# Reading a nanobody interface on the sulfurtransferase PspE

The nanobody covers a largely helical surface of the thiosulfate sulfurtransferase PspE from Acholeplasma. Leucines and isoleucines form a hydrophobic strip there, bordered by hydroxyl groups, exposed loop backbone and charged side chains. Everything said here about structure and binding comes from computational prediction, not measurement.

Target sequence: MFQKITTSELEKLMQLGNIKIIDVREKDEVDSGHIEGIIHIPLGELTSHLNKLKKNQVYYIICRTGNRSHIAAEILTELGYKVVNILGGMSCYNGELA

Starting nanobody: QVQLVESGGGLVQAGGTLKLSCAASGSNYRILRMAWYRQAPGKQRELVASILLGGYITYADSVKGRFTISKDNAENTLYLRMNSLKPEDTAVYYCKADVRRGNEVAEYWGQGTQVTVSS

Predicted structure:
Amino acid sequence: MFQKITTSELEKLMQLGNIKIIDVREKDEVDSGHIEGIIHIPLGELTSHLNKLKKNQVYYIICRTGNRSHIAAEILTELGYKVVNILGGMSCYNGELA
Amino acid sequence: QVQLVESGGGLVQAGGTLKLSCAASGSNYRILRMAWYRQAPGKQRELVASILLGGYITYADSVKGRFTISKDNAENTLYLRMNSLKPEDTAVYYCKADVRRGNEVAEYWGQGTQVTVSS
């Protein structure tokens, strides 16, 4: 089980300090616009890139609409990572883009 | 421990079809992801297609619309149906499984099966 927050809550957290965001969208989606400083791991490659992640760090998982990030959050939770899914994804995100 | 055995490779003319299989066997394992990779002579190994636990599928751009990945969960067998084969598809095809071991992931690779597409 993992926590879920809205994009509005994410935007407020981003203003308060450093948070770690994993973007699980495909490369072309990320290249078209993304949150600055994200860790990019396409969902289909998730289990091949776990060496980029730490068990004692909370990661906020985002995709376009929340569905792919939900799948990622399920896998990461099963493996003992601390994760939060972003409901609505980039489609509902109103913050700055890199 | 997980063992992966690929089969179904061979020589085929351009435009032809092949179906690759990868049988996974072993004890006390939970497969999180299975994938097909390929390596042509002098090239780096590249992802062809993958399927996650729960059924999420990804394809490389070069094979979209021509290749289909599927998995028989009852037999723990991964398939790759390859249609409209091109000489550029010539490579050794490898099966990979990412397997949960506690809170870690162990990677297992098959020995590979040769696919050769002649013009």

Numbering is sequential along each chain and follows no antibody scheme. Initially, the binder's CDR1 reaches target G44, T47, S48, E78 and L79. CDR2 covers target L43, G44, R68 and I71, while CDR3 spreads from target T47, S48 and L50 to K55, E78 and L79. Each mutant is built from and compared with the reference, the best design so far.

## Mutant 1: R33K/N103Y

R33K/N103Y is predicted to stabilize the complex and becomes the reference. In CDR1, K33 keeps the arginine's hydrogen bond to the target G44 backbone but drops the one to S48. In CDR3, Y103 extends the contact with target L79 onto G80, although the backbone hydrogen bond to target K55 is absent in this model. Binder S50 and K96 also lose their hydrogen bonds to the target. Added aromatic packing may outweigh these losses, but neither swap is tested alone.

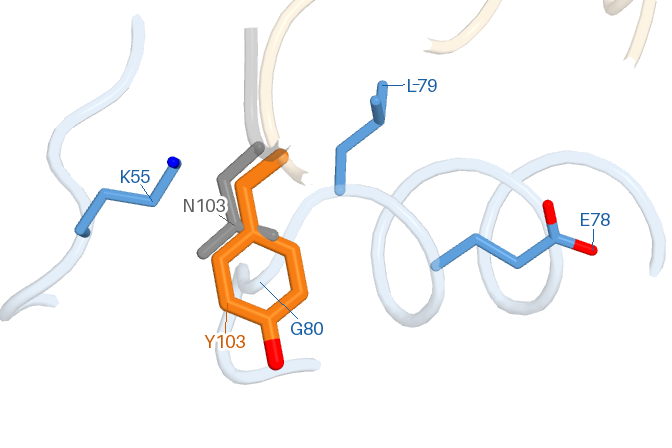
N103Y beside target K55, E78, L79 and G80, with the old side chain gray, the new one orange and target residues blue. Here and below, any dashes link polar atoms that lie close in one sampled model; the discussion ignores those that don't recur across predictions.

## Mutant 2: L32Q/K33L/E104Y/V105M

The prediction for L32Q/K33L/E104Y/V105M is strong destabilization, so the reference stands. Binder L32 lies against target T47 and L79, whereas the polar Q32 only grazes I75 and E78. Leucine at binder position 33 cannot donate lysine's hydrogen bond to target G44. In CDR3, M105 trades target L50 for T47, and Y104 stays peripheral. The lost CDR1 contacts are a plausible cause.

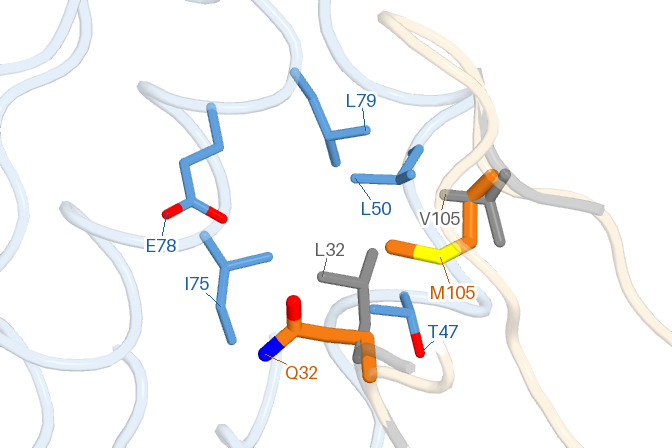
V105M and L32Q with target T47, L50, I75, E78 and L79.

## Mutant 3: R101I/G102D/E104V/A106Y

Together, the CDR3 swaps R101I/G102D/E104V/A106Y are predicted to destabilize the complex, and they are dropped. Binder G102 and E104 merely brush the target, and none of the new residues touches it consistently. Binder R100 and Y103 actually gain packing around target E78, so the contacts do not explain the result. Replacing glycine might restrict the loop's shape.

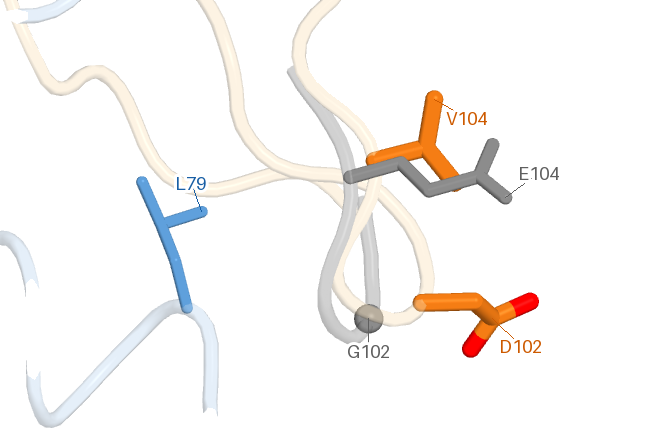
G102D and E104V near target L79.

## Mutant 4: D98E/E104V/E107I

With D98E/E104V/E107I, predicted stability is essentially unchanged, and the reference stays. In CDR3, the longer E98 preserves the hydrogen bond to target T47, though not aspartate's packing there. Binder V104 remains marginal and I107 makes no lasting contact. Either acid seems able to serve the threonine.

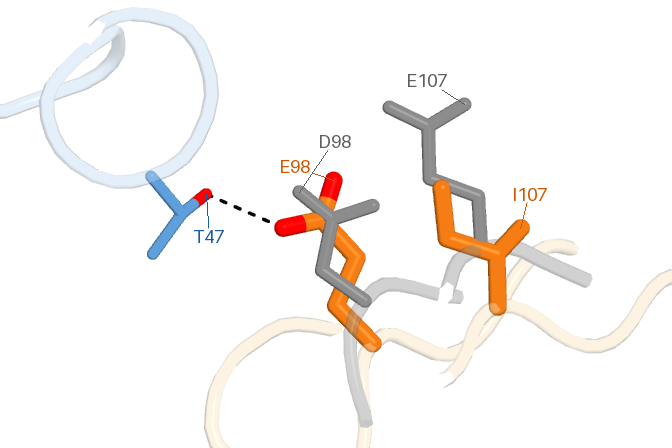
D98E and E107I, shown with target T47.

## Mutant 5: L32T/Y56F

L32T/Y56F is predicted to destabilize the complex severely and is discarded. The binder cannot be placed reliably, so only the old contacts can be read. Binder L32 rests against target T47 and L79, while Y56 in CDR2 lies against target L43 and R68 and hydrogen-bonds to E26. Threonine offers less hydrophobic surface and phenylalanine lacks the hydroxyl, and either loss could matter.

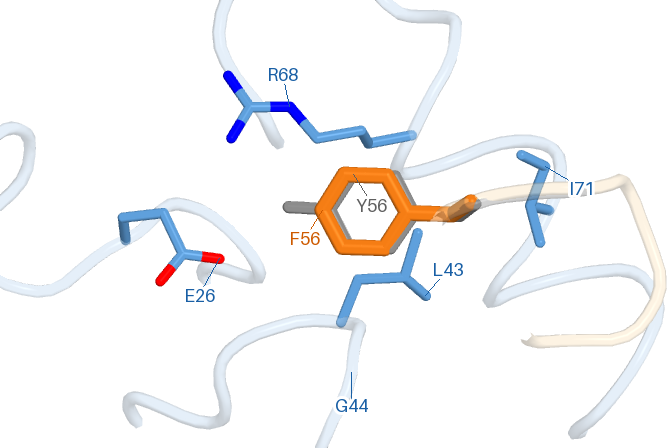
Y56F laid onto the reference pose, near target E26, L43, R68 and I71.

## Mutant 6: L53G/Y56P

A large destabilization is predicted for the CDR2 pair L53G/Y56P, which is not kept. Glycine removes the light contact of binder L53 with target I71, I75 and E78. P56 touches target L43 and I71 but loses the tyrosine's contacts with E26 and R68. Both swaps also change backbone preferences and may distort the loop.

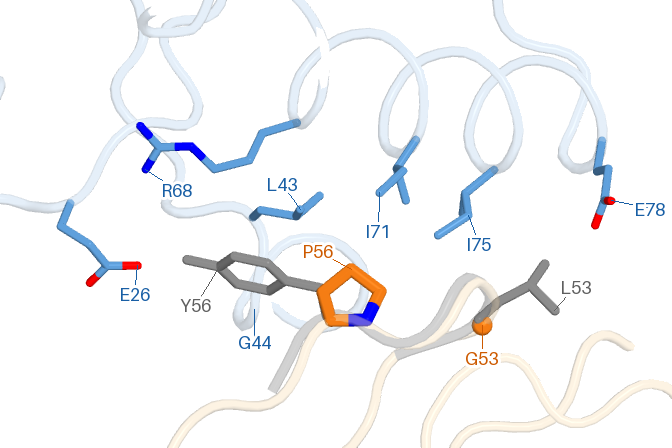
Y56P and L53G with target E26, L43, R68, I71, I75 and E78.

## Mutant 7: R30P/V105I

R30P/V105I is predicted to destabilize the complex, leaving the reference in place. Proline in CDR1 gives up the arginine's salt bridge and packing with target E78, and nearby binder L32 loses target T47. Meanwhile, binder I105 keeps target L50 and L79 and adds T47. That makes the proline the likelier source of the loss.

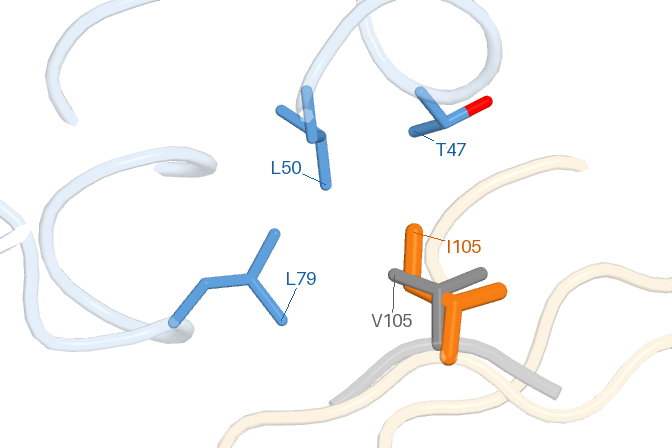
V105I among target T47, L50 and L79.

## Mutant 8: L53V/R101I/V105L

The combination L53V/R101I/V105L is predicted to stabilize the complex, and all three swaps carry forward. In CDR2, V53 settles against target I75, which leucine only skims in the preceding reference. In CDR3, L105 contacts target T47 and L50 instead of L50 and L79, while R100 gains packing against target E78 and L79. Binder I101, like the arginine before it, has no persistent contact. A closer hydrophobic fit is a reasonable explanation, though no single swap can take the credit.

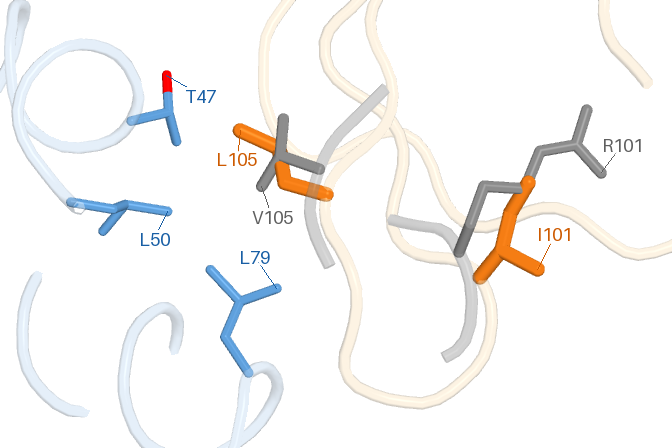
V105L and R101I, shown with target T47, L50 and L79.

## Mutant 9: K33S/T58D

K33S/T58D is set aside because it is predicted to destabilize the complex greatly. Binder S33 touches target T47 but loses the hydrogen bond to the G44 backbone, probably for lack of reach. In CDR2, D58 sits more snugly against target G44 than threonine does, but brings its negative charge close to target E26. Repulsion may therefore add to the cost, despite restored hydrogen bonds from binder S50 and K96.

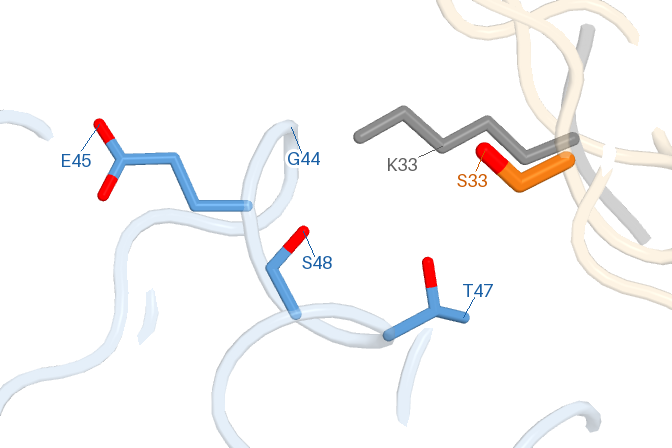
K33S beside target G44, E45, T47 and S48.

## Mutant 10: Y29F/K33R/Y103G

For Y29F/K33R/Y103G, the model predicts marked destabilization, and the reference holds. Binder position 29 has no steady contact either way, and R33 retains the hydrogen bond to target G44. Binder G103, however, loses the tyrosine's packing against target L79 and G80, along with the backbone hydrogen bond to K55. The salt bridge from binder R100 to target E78 also goes, suggesting that CDR3 sits differently without the ring.

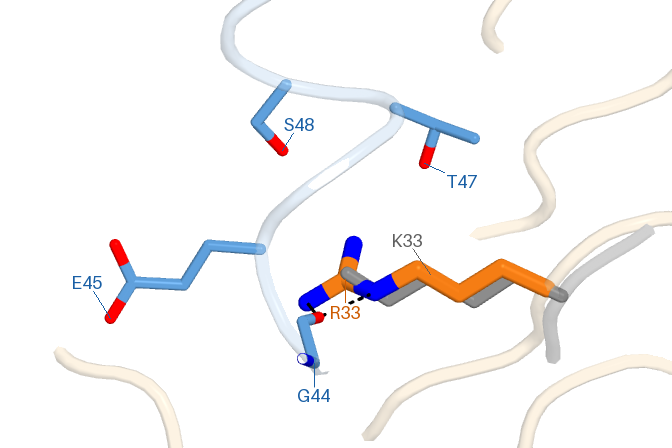
K33R beside target G44, E45, T47 and S48.

## Mutant 11: L52S/Y56F/Y103E

L52S/Y56F/Y103E is predicted to destabilize the complex sharply and is not adopted. No trustworthy binding geometry emerges. In the reference, binder L52 and Y56 cover target L43, Y56 hydrogen-bonds to target E26, and Y103 covers target L79 and G80. Serine and glutamate probably suit these nonpolar patches poorly. Y56F again comes with other swaps, so its own cost is unknown.

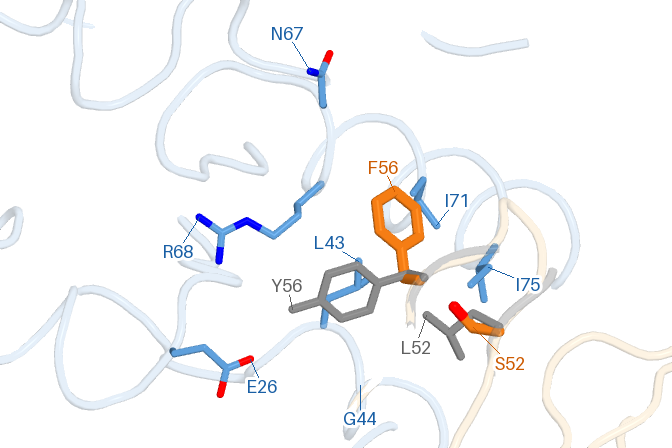
Y56F and L52S laid onto the reference pose, near target E26, L43, R68, I71 and I75.

## Mutant 12: D98L/Y103L

Introducing two leucines into CDR3, D98L/Y103L, is predicted to destabilize the complex strongly, and neither is kept. Binder L98 still touches target T47 but cannot replace the aspartate's hydrogen bond. L103 holds onto target L79 while losing G80 and K55, and binder L105 comes away from target T47 and L50. Hydrophobicity alone appears insufficient to seat this loop.

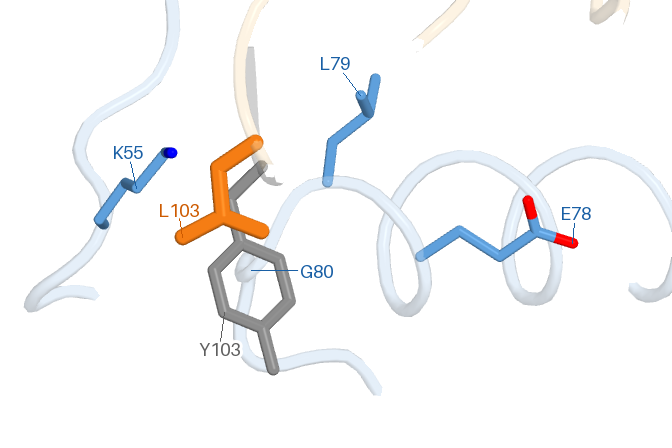
Y103L with target K55, E78, L79 and G80.

## Mutant 13: Y29F/R30K/V53L/E107V

Stabilization is predicted for Y29F/R30K/V53L/E107V, making it the new reference. Binder K30 keeps the salt bridge to target E78 and adds nonpolar contact with it, and binder L32 now meets E78 too. Back as leucine, binder position 53 stays against target I75, so that contact does not require valine. Binder positions 29 and 107 lack regular contacts before and after. Closer packing around target E78 may account for the gain, though the swaps are not separated.

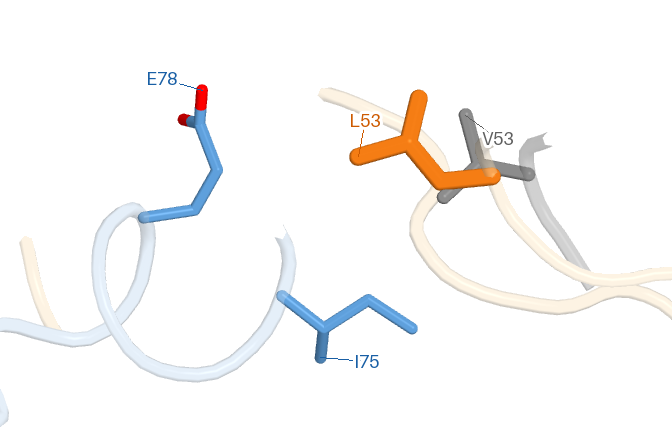
V53L next to target I75 and E78.

## Mutant 14: K30R/L53Y/G54Y/D98T

K30R/L53Y/G54Y/D98T is predicted to destabilize the complex heavily and goes no further. Its placement is too uncertain to assign contacts. In the reference, binder L53 meets target I75 and G54 lies near target I71 and E74, so two tyrosines could crowd that helix. D98T also removes the carboxylate facing target T47. Arginine at binder position 30 is less suspect, since earlier references carry it.

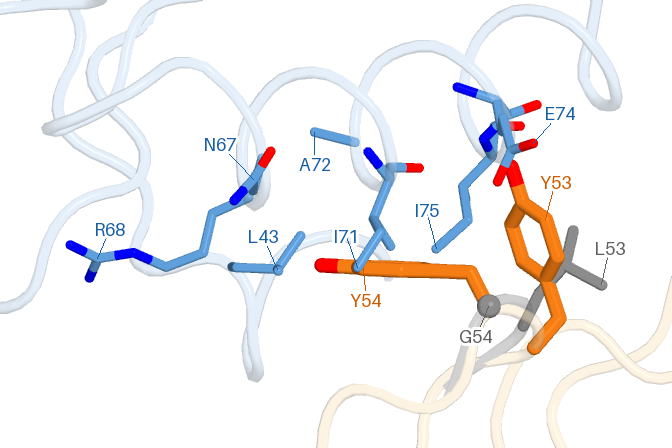
L53Y and G54Y laid onto the reference pose, near target L43, R68, I71, E74 and I75.

## Mutant 15: K30V/L52M/D98Q/Y103P

Severe destabilization is the prediction for K30V/L52M/D98Q/Y103P, so the reference is retained. This mutant also lacks a dependable docked structure. The swaps remove the positive charge facing target E78, the carboxylate facing T47 and the ring over L79 and G80, and reshape the side chain against L43 and I75. Their separate effects cannot be resolved.

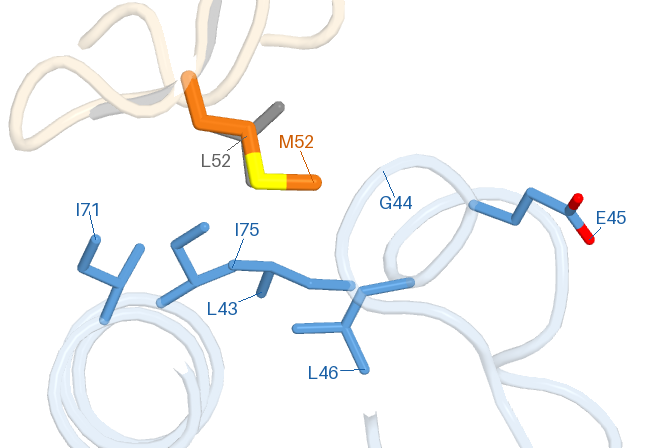
L52M laid onto the reference pose, near target L43, G44, I71 and I75.

## Mutant 16: K30L/Y103S

K30L/Y103S is predicted to destabilize the complex greatly and is dropped. Binder L30 still lies against target E78 but cannot form the salt bridge. S103 makes only glancing contact with target K55 and L79, and binder E104 loses its salt bridge to K55. Both the missing charge and the missing ring probably contribute.

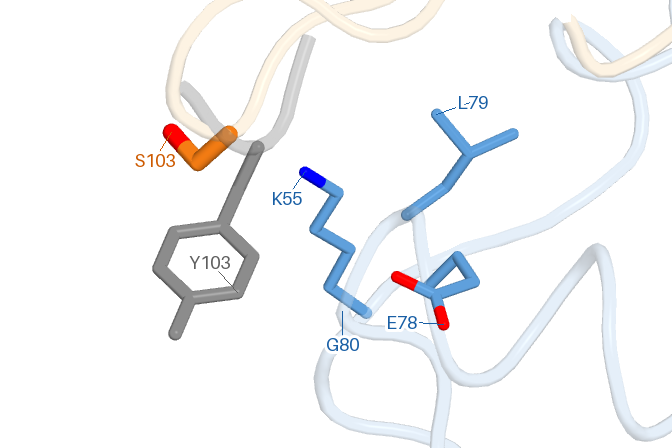
Y103S with target K55, E78, L79 and G80.

## What this target wants from a binder

Mutant 13 is the best design overall, with a predicted complex far more stable than the starting one. Relative to the start, it carries Y29F/R30K/R33K/R101I/N103Y/V105L/E107V.

Final nanobody: QVQLVESGGGLVQAGGTLKLSCAASGSNFKILKMAWYRQAPGKQRELVASILLGGYITYADSVKGRFTISKDNAENTLYLRMNSLKPEDTAVYYCKADVRIGYELAVYWGQGTQVTVSS

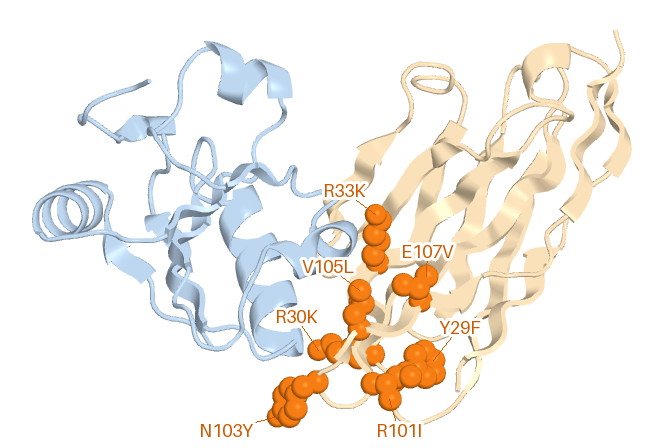
The final complex, with the target pale blue, the binder pale orange and side chains that differ from the start as orange spheres.

The predictions favor aliphatic cover for the target's hydrophobic strip: binder L32 against target I75 and L79, L52 against L43 and I75, leucine or valine at 53 against I75, and L105 against T47 and L50. They also favor flanking tyrosines, with binder Y56 over target L43 and R68, and Y103 over L79 and G80.

Around that core, the preferred polar groups complement the target's own. Positive side chains at binder positions 30 and 100 pair with target E78, a long donor such as lysine at 33 reaches the target G44 backbone, and an acid at 98 hydrogen-bonds to target T47. In the final model, binder E104 also pairs with target K55.

The predictions disfavor mutants that put polar residues at binder positions 32 or 52, replace either tyrosine, or remove the charge at 30, 33 or 98. They also argue against bulky rings at 53 and 54, and against an acid at 58 beside target E26. Because every mutant combines swaps, these preferences for individual positions remain inferences.